# Side-chain chemistry at an antibody interface with a Methanolobus transcriptional regulator

This site on a transcriptional regulator from *Methanolobus* sp. mixes long, flexible lysine and arginine side chains with nonpolar groups, mostly on helices. A binder must cover the nonpolar surface while leaving the charges either paired or exposed to water. Here, an antibody Fv is mutated in successive designs, each compared with the best so far, termed the parent sequence. All structures and outcomes are computed, with designs judged at the modelled interface rather than by experiment.

Target, possibly a single domain: MQEEPLQKLNEKEYNVVKILQTIKVRRSHALVIVALAGRKELKSSEIEKVTGLCQPEVSNTMRDLRKMDWVSVQKDPFVEQKGRPHNLYKLKYPLKTIIKTLEKQILREQHENLKIIAKLKERT

Starting Fv: VH: QVQLKESGPGLVAPSQSLSITCTVSGFLLTLMLVHWVRQPPGKGLEWLGIIYGNGKTAYDSALMSRLSISKDNSKSQVFLKMNSLQSTDTAMYYCASRKLLFEPDQMYWGQGTLVTVSA VL: DVLMTQTPLSLPVSLGDQASISCRSSQILEDDDEGTYLEWYLQKPGQSPKLLIYKASNRASGVPDRFSGSGSGTDFTLKISGVEAEDLGVYYCFQGLHSPLTFGGGTQLEIK

In silico complex, binder last:
């Protein structure tokens, strides 16, 4: 009986992370979102291995994603009887839905920028 | 650019209720957490409560029985309501917000609105 | 509730001096997963507060290098190397870990 090897982010996944960083998504959050989008459920330690983030970075990122209601948590059904239960983390929405929310934010930002340009045009 | 602006009643009689609106521009409210903070004249900052992106709230222990924080994501507004006002509730009231997910890591404050509770 | 105790309450300095402000919390400001939820704010006269330091030691965007934060657990320090006139105001520490979230009582930085 052998677990499947847990794979780090691949080149295509890192390209998505880089694109997200271009629109100012924090690197740690982009890494975790992409890691969960490509996989079913992950423990905190597995997120560390997949993304290369340290435990405090993963913890802080997961707090933010839970505060946005983008991540769900459930107990690992196969925990050691005397050990602390491990949490299993999962994205609540497909990556496509998350991207639509990011698009709405970008459009709102550009709308404010266009108001600034409109004020400049009034002065010329 | 994230901007916040508080709008409140100015003068309120004792025992009445306070309603303040924080209007947020330049960022989606679902991607922010928003604090309410007050400052009585000549005194320090007092945290009142918070609303998270998912709509969950937390409040100051002493005030929680008379505080309510809510929001309308589509109007980009956060609301503070406080019942049973007394003169000790006279203060400058601020909303302050932090982006979730996005850089930079910064706290954005409104200019504040003065609420005076006077007979 | 977490009590945040700042010392001194008032700190007179000359321009160019180093200033040091202490903040002590009644509970540890780190969670099980590591992360220090201690922040420093400056409120200049007549203005809204501004974030200086988050997570005990990280400078917020646009904050000059002369501001530095340190500490862990329950003991935290804000240092200002080479105080300038625009640094005048009230400094507050703030804990963001334990509900209800709480500010310190403030430290007035005064120019002698």
């Amino acid at each position: 009986m052998q677990e499947e090897p847990l794979q780090k982010l691949n080149e295509k996944e890192y390209n998505v992370v880089k694109i997200l960083q271009t629109i100012k998504v924090r690197r740690s959050h982009a890494l975790v979102i992409v890691a969960l989008a490509g996989r079913k459920e992950l423990k905190s330690s597995e997120i560390e291995k997949v993304t290369g983030l340290c435990q405090p970075e993963v913890s802080n990122t997961m707090r933010d994603l839970r505060k946005m209601d983008w991540v769900s948590v459930q107990k690992d059904p196969f925990v050691e009887q005397k050990g602390r239960p491990h949490n299993l983390y999962k994205l609540k929405y497909p990556l496509k839905t998350i991207i639509k929310t990011l698009e709405k934010q970008i459009l709102r930002e550009q709308h404010e920028n266009l108001k600034i340009i409109a004020k400049l045009k009034e002065r010329t | 650019q994230v901007q916040l602006k508080e709008s409140g009643p100015g003068l309120v009689a004792p025992s009445q209720s306070l309603s303040i609106t924080c209007t947020v521009s330049g960022f989606l409210l679902t991607l922010m957490l928003v604090h309410w903070v007050r400052q009585p004249p000549g005194k320090g900052l007092e945290w009142l409560g918070i609303i998270y992106g998912n709509g969950k709230t937390a409040y100051d222990s002493a005030l929680m029985s008379r505080l309510s924080i809510s929001k309308d994501n589509s109007k980009s507004q956060v609301f503070l309501k406080m019942n049973s006002l007394q003169s000790t509730d006279t203060a400058m009231y601020y909303c302050a917000s932090r982006k979730l997910l996005f850089e930079p890591d910064q706290m954005y404050w409104g200019q504040g609105t003065l609420v005076t509770v006077s007979a | 509730d977490v009590l945040m105790t700042q010392t001194p309450l008032s700190l007179p300095v000359s321009l160019g001096d180093q200033a040091s402000i202490s903040c002590r919390s009644s509970q540890i400001l780190e969670d099980d997963d590591e992360g220090t939820y201690l922040e420093w704010y400056l409120q200049k006269p007549g203005q809204s507060p501004k974030l200086l330091i988050y997570k005990a030691s990280n400078r917020a965007s646009g904050v000059p290098d002369r501001f530095s934060g340190s500490g862990s657990g329950t003991d935290f320090t804000l240092k200002i190397s080479g105080v300038e006139a625009e640094d005048l105001g009230v400094y507050y520490c703030f804990q963001g870990l334990h509900s209800p979230l709480t500010f310190g009582g403030g430290t007035q930085l005064e120019i002698k």

Numbering is sequential along each chain. Binder residues are marked VH or VL, and unmarked residues belong to the target.

## Design 1: VH Asn54→Gly

In CDR-H2, VH Asn54 rests against Lys67 and Asp69 and hydrogen-bonds to the backbones of Arg66 and Lys67. Replacing it with glycine improves predicted binding, and the mutation is kept.

Only the main-chain bond to Lys67 survives, while framework residue VH Ser76 gains a hydrogen bond to Arg108. Glycine may let the loop settle more easily, since the local contacts alone do not explain the gain.

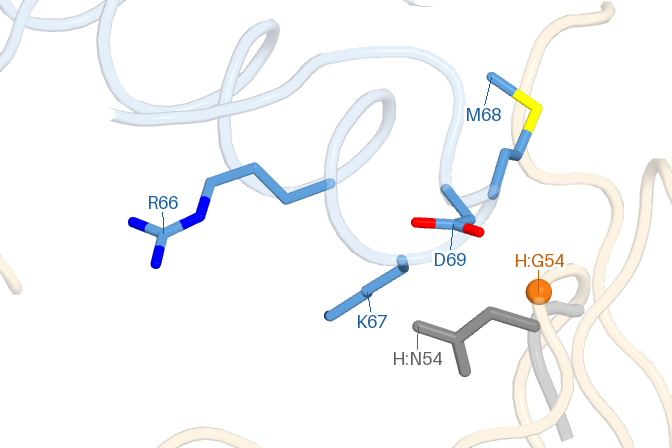
VH Asn54→Gly beside Arg66, Lys67 and Asp69, with the old side chain gray, the new one orange and target residues blue. Only one of the repeated predictions is pictured each time, with dashes for its possible hydrogen bonds; a bond that most other predictions lack is treated as absent in the text.

## Design 2: VH Leu28→Trp

VH Leu28, in CDR-H1, lies along Lys104, Gln105 and Arg108. With tryptophan here, the design falls far behind in the prediction.

The indole retains Lys104 and Gln105 but loses Arg108, as does VH Ser76. CDR-H3 also loses some packing, and VL Lys55 approaches the like-charged Arg26. Such scattered changes suggest that the bulky ring shifts the whole Fv.

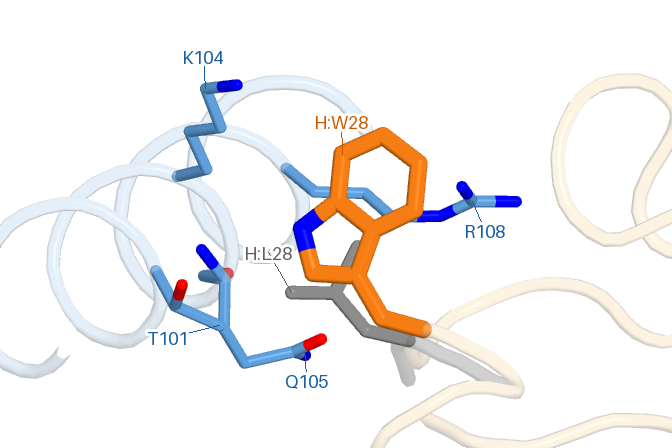
VH Leu28→Trp with Lys104, Gln105 and Arg108.

## Design 3: VH Leu100→Gly

VH Leu100, in CDR-H3, contacts Lys67 and Met68, and its backbone bonds to Arg26. Predicted binding is sharply reduced by glycine.

The Fv can no longer be placed reliably on the target. Removing leucine probably both uncovers nonpolar surface and loosens a loop that binds through its main chain.

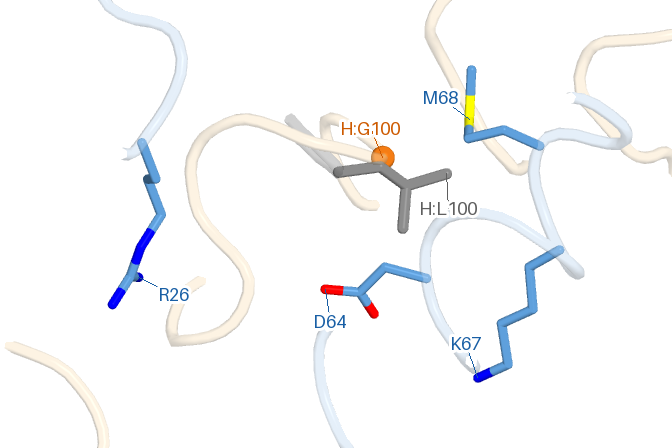
VH Leu100→Gly among Arg26, Asp64, Lys67 and Met68.

## Design 4: VH Leu101→Phe

VH Leu101 sits among Val25, His29, Met68 and Trp70, pairing its backbone with that of Arg26. The phenylalanine design comes out behind in the prediction.

The ring additionally reaches Ile33, Leu65 and Leu102, but VH Leu100 loses its packing on Lys67. The pocket may accept the larger group only with strain, so extra contacts need not mean a better fit.

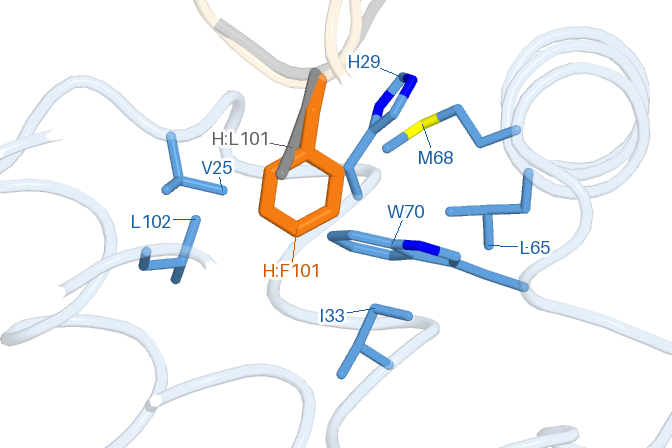
VH Leu101→Phe with Val25, His29, Ile33, Leu65, Met68, Trp70 and Leu102.

## Design 5: VL Gly35→Ile

VL Gly35, in CDR-L1, makes no persistent contact with the target. Isoleucine comes out ahead in the prediction and joins the parent sequence.

The new side chain meets Asn60, and backbone hydrogen bonds form from VH Lys99 to Arg26 and from VH Leu100 to His29. A branched residue plausibly fills empty space and steadies the loop.

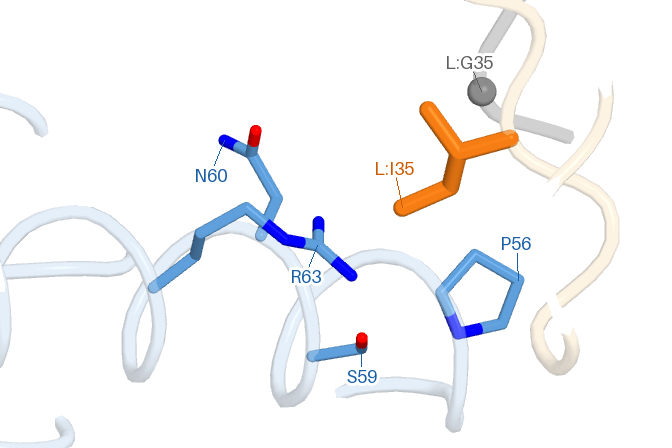
VL Gly35→Ile near Pro56, Ser59, Asn60 and Arg63.

## Design 6: VH Leu31→Ile/Phe102→Tyr

VH Leu31 touches Trp70, Thr101 and Gln105, while VH Phe102 covers Lys24, Val25, Leu102 and Gln105. The paired mutations leave predicted binding essentially unchanged and are not adopted.

Isoleucine trades Thr101 for Met68, and tyrosine reproduces the phenylalanine contacts. Both roughly preserve size and shape, which may explain the tolerance.

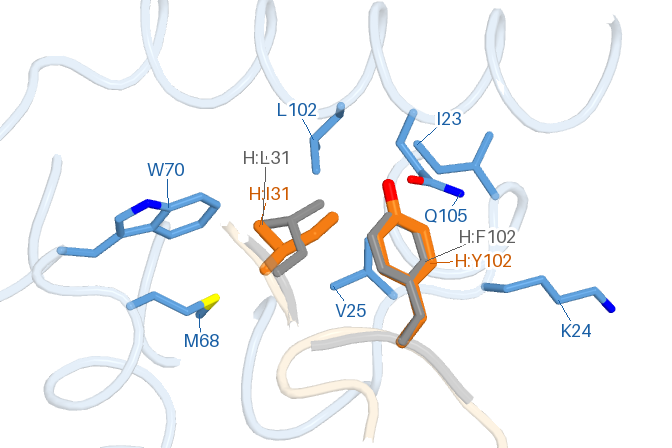
VH Leu31→Ile/Phe102→Tyr with Lys24, Val25, Met68, Trp70, Leu102 and Gln105.

## Design 7: VH Phe27→Val/VL Asp31→Glu

VH Phe27 leans on Gln105, and VL Asp31 forms a salt bridge with Arg63. This design finishes about level in the prediction, so the parent sequence stands.

Valine still reaches Gln105, but glutamate only grazes Arg63. Several hydrogen bonds disappear, while VL Asp32 gains one to Ser59. Neither the ring nor the salt bridge appears essential, although opposing effects could cancel.

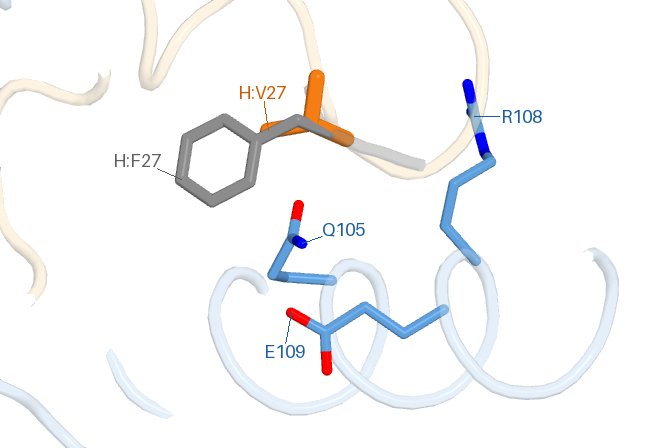
VH Phe27→Val beside Gln105, Arg108 and Glu109.

## Design 8: VH Leu33→Asp/Gly54→Asn

VH Leu33, in CDR-H1, only brushes Lys67, to which VH Gly54 makes a main-chain bond. Predicted binding is improved, and both mutations are carried forward.

Aspartate forms a salt bridge with Lys67, and the restored asparagine recovers its contacts with Arg66, Lys67 and Asp69. The charge pair is a plausible contributor, given that glycine was preferred earlier, but no design isolates it.

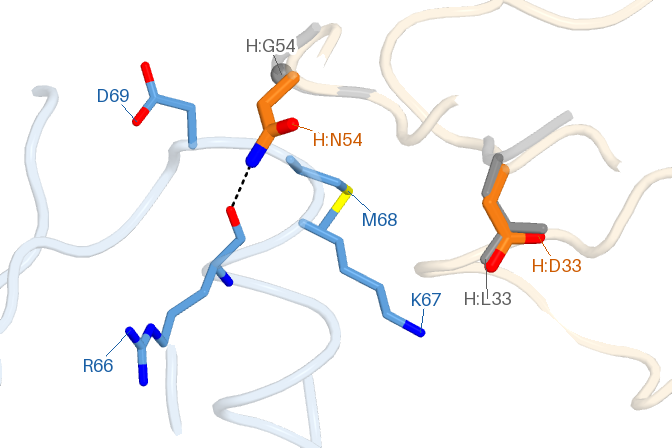
VH Leu33→Asp/Gly54→Asn around Arg66, Lys67, Met68 and Asp69.

## Design 9: VH Phe102→Trp/Asp105→Pro

VH Phe102 covers the patch around Val25 and bonds to Arg26 through its backbone, while VH Asp105 pairs with the Arg26 charge. Together, the mutations greatly reduce predicted binding.

Tryptophan loses Val25, proline makes no lasting contact, and several CDR-H3 backbone bonds to Arg26 vanish along with the salt bridge. Added bulk, lost charge or a constrained backbone could each be responsible.

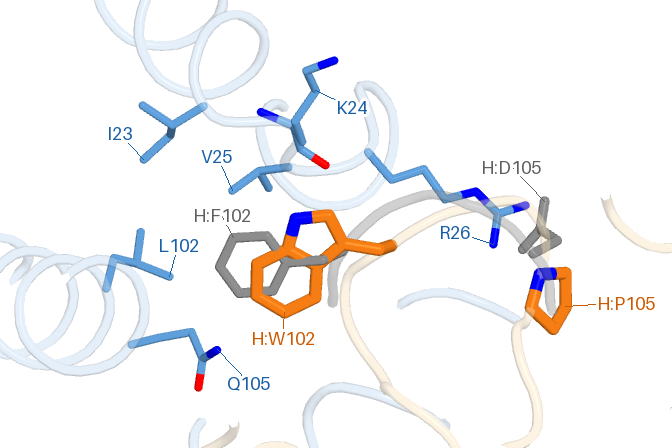
VH Phe102→Trp/Asp105→Pro with Lys24, Val25, Arg26, Leu102 and Gln105.

## Design 10: VH Leu100→Gly/VL Lys55→Ser

VH Leu100 now contacts Asp64, Lys67 and Met68, with backbone bonds to Arg26 and His29. VL Lys55, in CDR-L2, hydrogen-bonds to Asn60. The double mutant lands far behind in the prediction.

No dependable binding arrangement emerges. The glycine alone did the same in design 3, so it probably suffices here, and little can be concluded about serine.

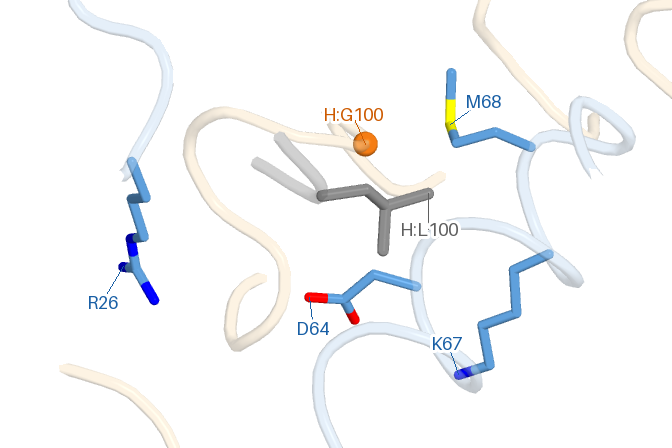
VH Leu100→Gly with Arg26, Asp64, Lys67 and Met68.

## Design 11: VL Asp33→Ala

VL Asp33 hydrogen-bonds to Gln55 and Ser59. Predicted binding is about the same with alanine, which is not retained.

The methyl group only skims Gln55, Pro56 and Ser59. The lost bonds may be worth little because water can satisfy the same groups.

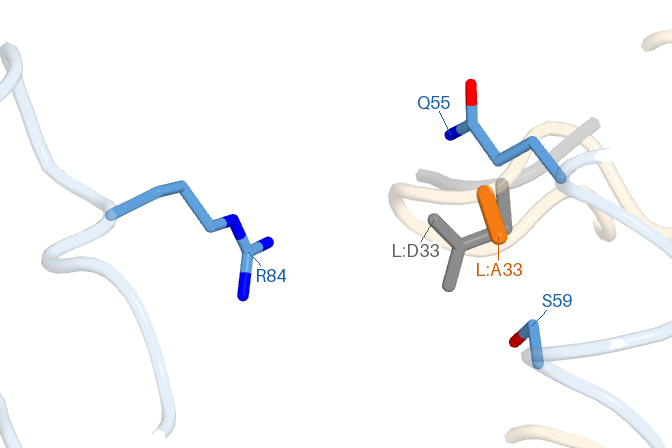
VL Asp33→Ala near Gln55, Ser59 and Arg84.

## Design 12: VH Leu31→Tyr/Phe102→Met

VH Leu31 touches Met68, Trp70, Thr101 and Gln105, and VH Phe102 spans Lys24, Val25, Leu102 and Gln105. Predicted binding is reduced for this pair.

Tyrosine keeps the leucine contacts and adds hydrogen bonding to Thr101, whereas methionine loses Leu102. Poorer nonpolar coverage or crowding by tyrosine may outweigh the new bonding, but the two cannot be separated.

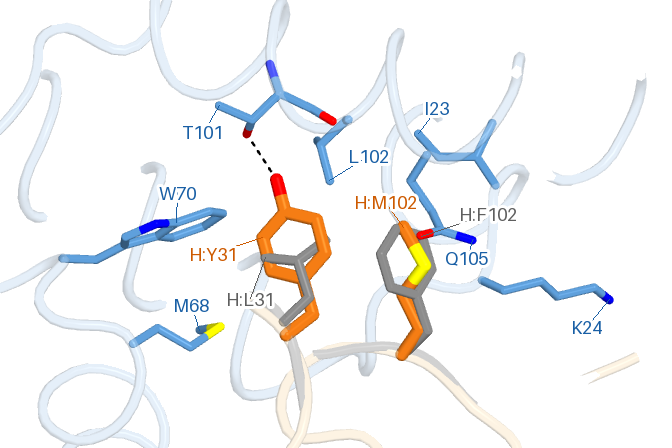
VH Leu31→Tyr/Phe102→Met with Lys24, Met68, Trp70, Thr101, Leu102 and Gln105.

## Design 13: VL Asp31→Tyr/Tyr37→Gln

Both residues engage Arg63, VL Asp31 by a salt bridge and VL Tyr37 by packing and a hydrogen bond. The prediction shows no clear difference, and the parent sequence is kept.

The new tyrosine makes no stable contact, and glutamine retains only the packing. As in design 7, polar bonds to Arg63 seem dispensable.

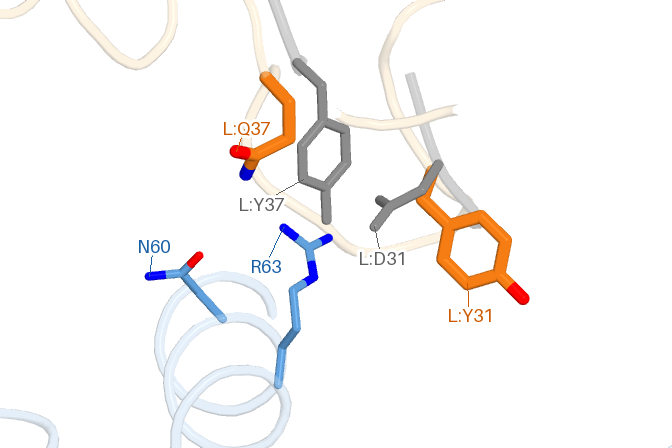
VL Asp31→Tyr/Tyr37→Gln beside Asn60 and Arg63.

## Design 14: VL Lys55→Tyr

VL Lys55 donates a hydrogen bond to Asn60. Tyrosine puts the design behind in the prediction.

The ring makes only glancing contact with Arg26 and Asn60. VH Lys99 and VH Leu100 lose their backbone bonds to the target, while new salt bridges link VH Lys99 to Glu109 and VH Glu103 to Arg26. The ring may nudge CDR-H3 into a less favorable position.

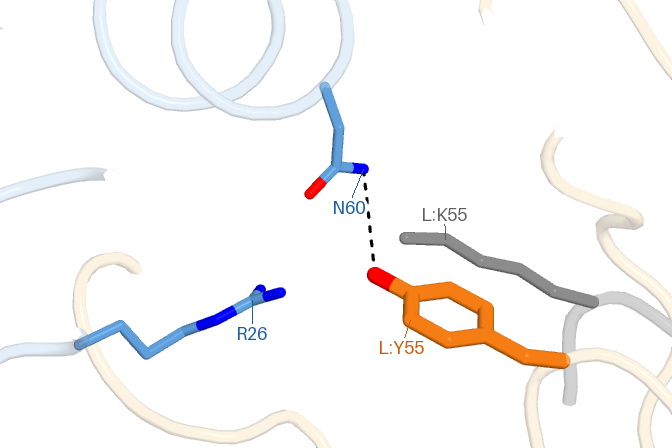
VL Lys55→Tyr with Arg26 and Asn60.

## The final Fv

Design 8 is the best overall, finishing far ahead of the start in the prediction with a confidently modelled interface. Because VH Asn54 is restored, its net mutations are VH Leu33→Asp and VL Gly35→Ile.

Final sequence: VH: QVQLKESGPGLVAPSQSLSITCTVSGFLLTLMDVHWVRQPPGKGLEWLGIIYGNGKTAYDSALMSRLSISKDNSKSQVFLKMNSLQSTDTAMYYCASRKLLFEPDQMYWGQGTLVTVSA VL: DVLMTQTPLSLPVSLGDQASISCRSSQILEDDDEITYLEWYLQKPGQSPKLLIYKASNRASGVPDRFSGSGSGTDFTLKISGVEAEDLGVYYCFQGLHSPLTFGGGTQLEIK

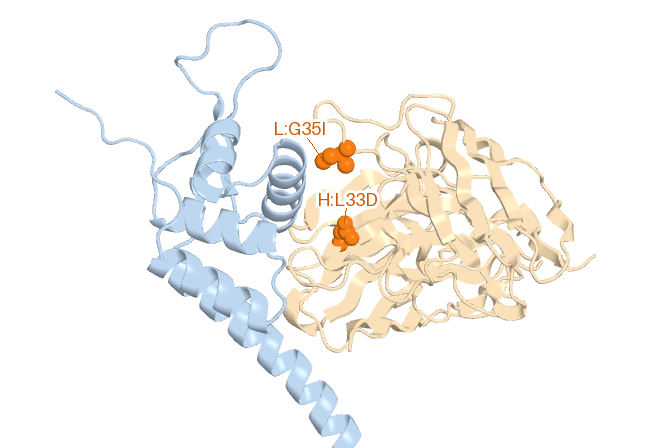
The whole final complex, with the target pale blue, the binder pale orange and side chains that differ from the start as orange spheres.

## What the predictions favor

The predictions favor a nonpolar CDR-H3 tip whose backbone bonds to Arg26. They favor VH Leu100 against Lys67 and Met68, VH Leu101 in the pocket by Val25 and Trp70, and probably a single aromatic ring at VH 102. Around this core, they prefer VH Leu28 along Lys104, Gln105 and Arg108, with a medium aliphatic residue at VH 31. VL Ile35 and VL Lys55 suit the surface near Asn60. Acidic residues at VH 33 and VH 105 complement Lys67 and Arg26, although neither is tested alone.

Polar contacts from VL 31, 33 and 37 appear more replaceable. The changes to avoid, as modelled, are glycine at VH 100, bulky rings at VH 28, VH 101 or VL 55, and the pairs VH Phe102→Trp/Asp105→Pro and VH Leu31→Tyr/Phe102→Met.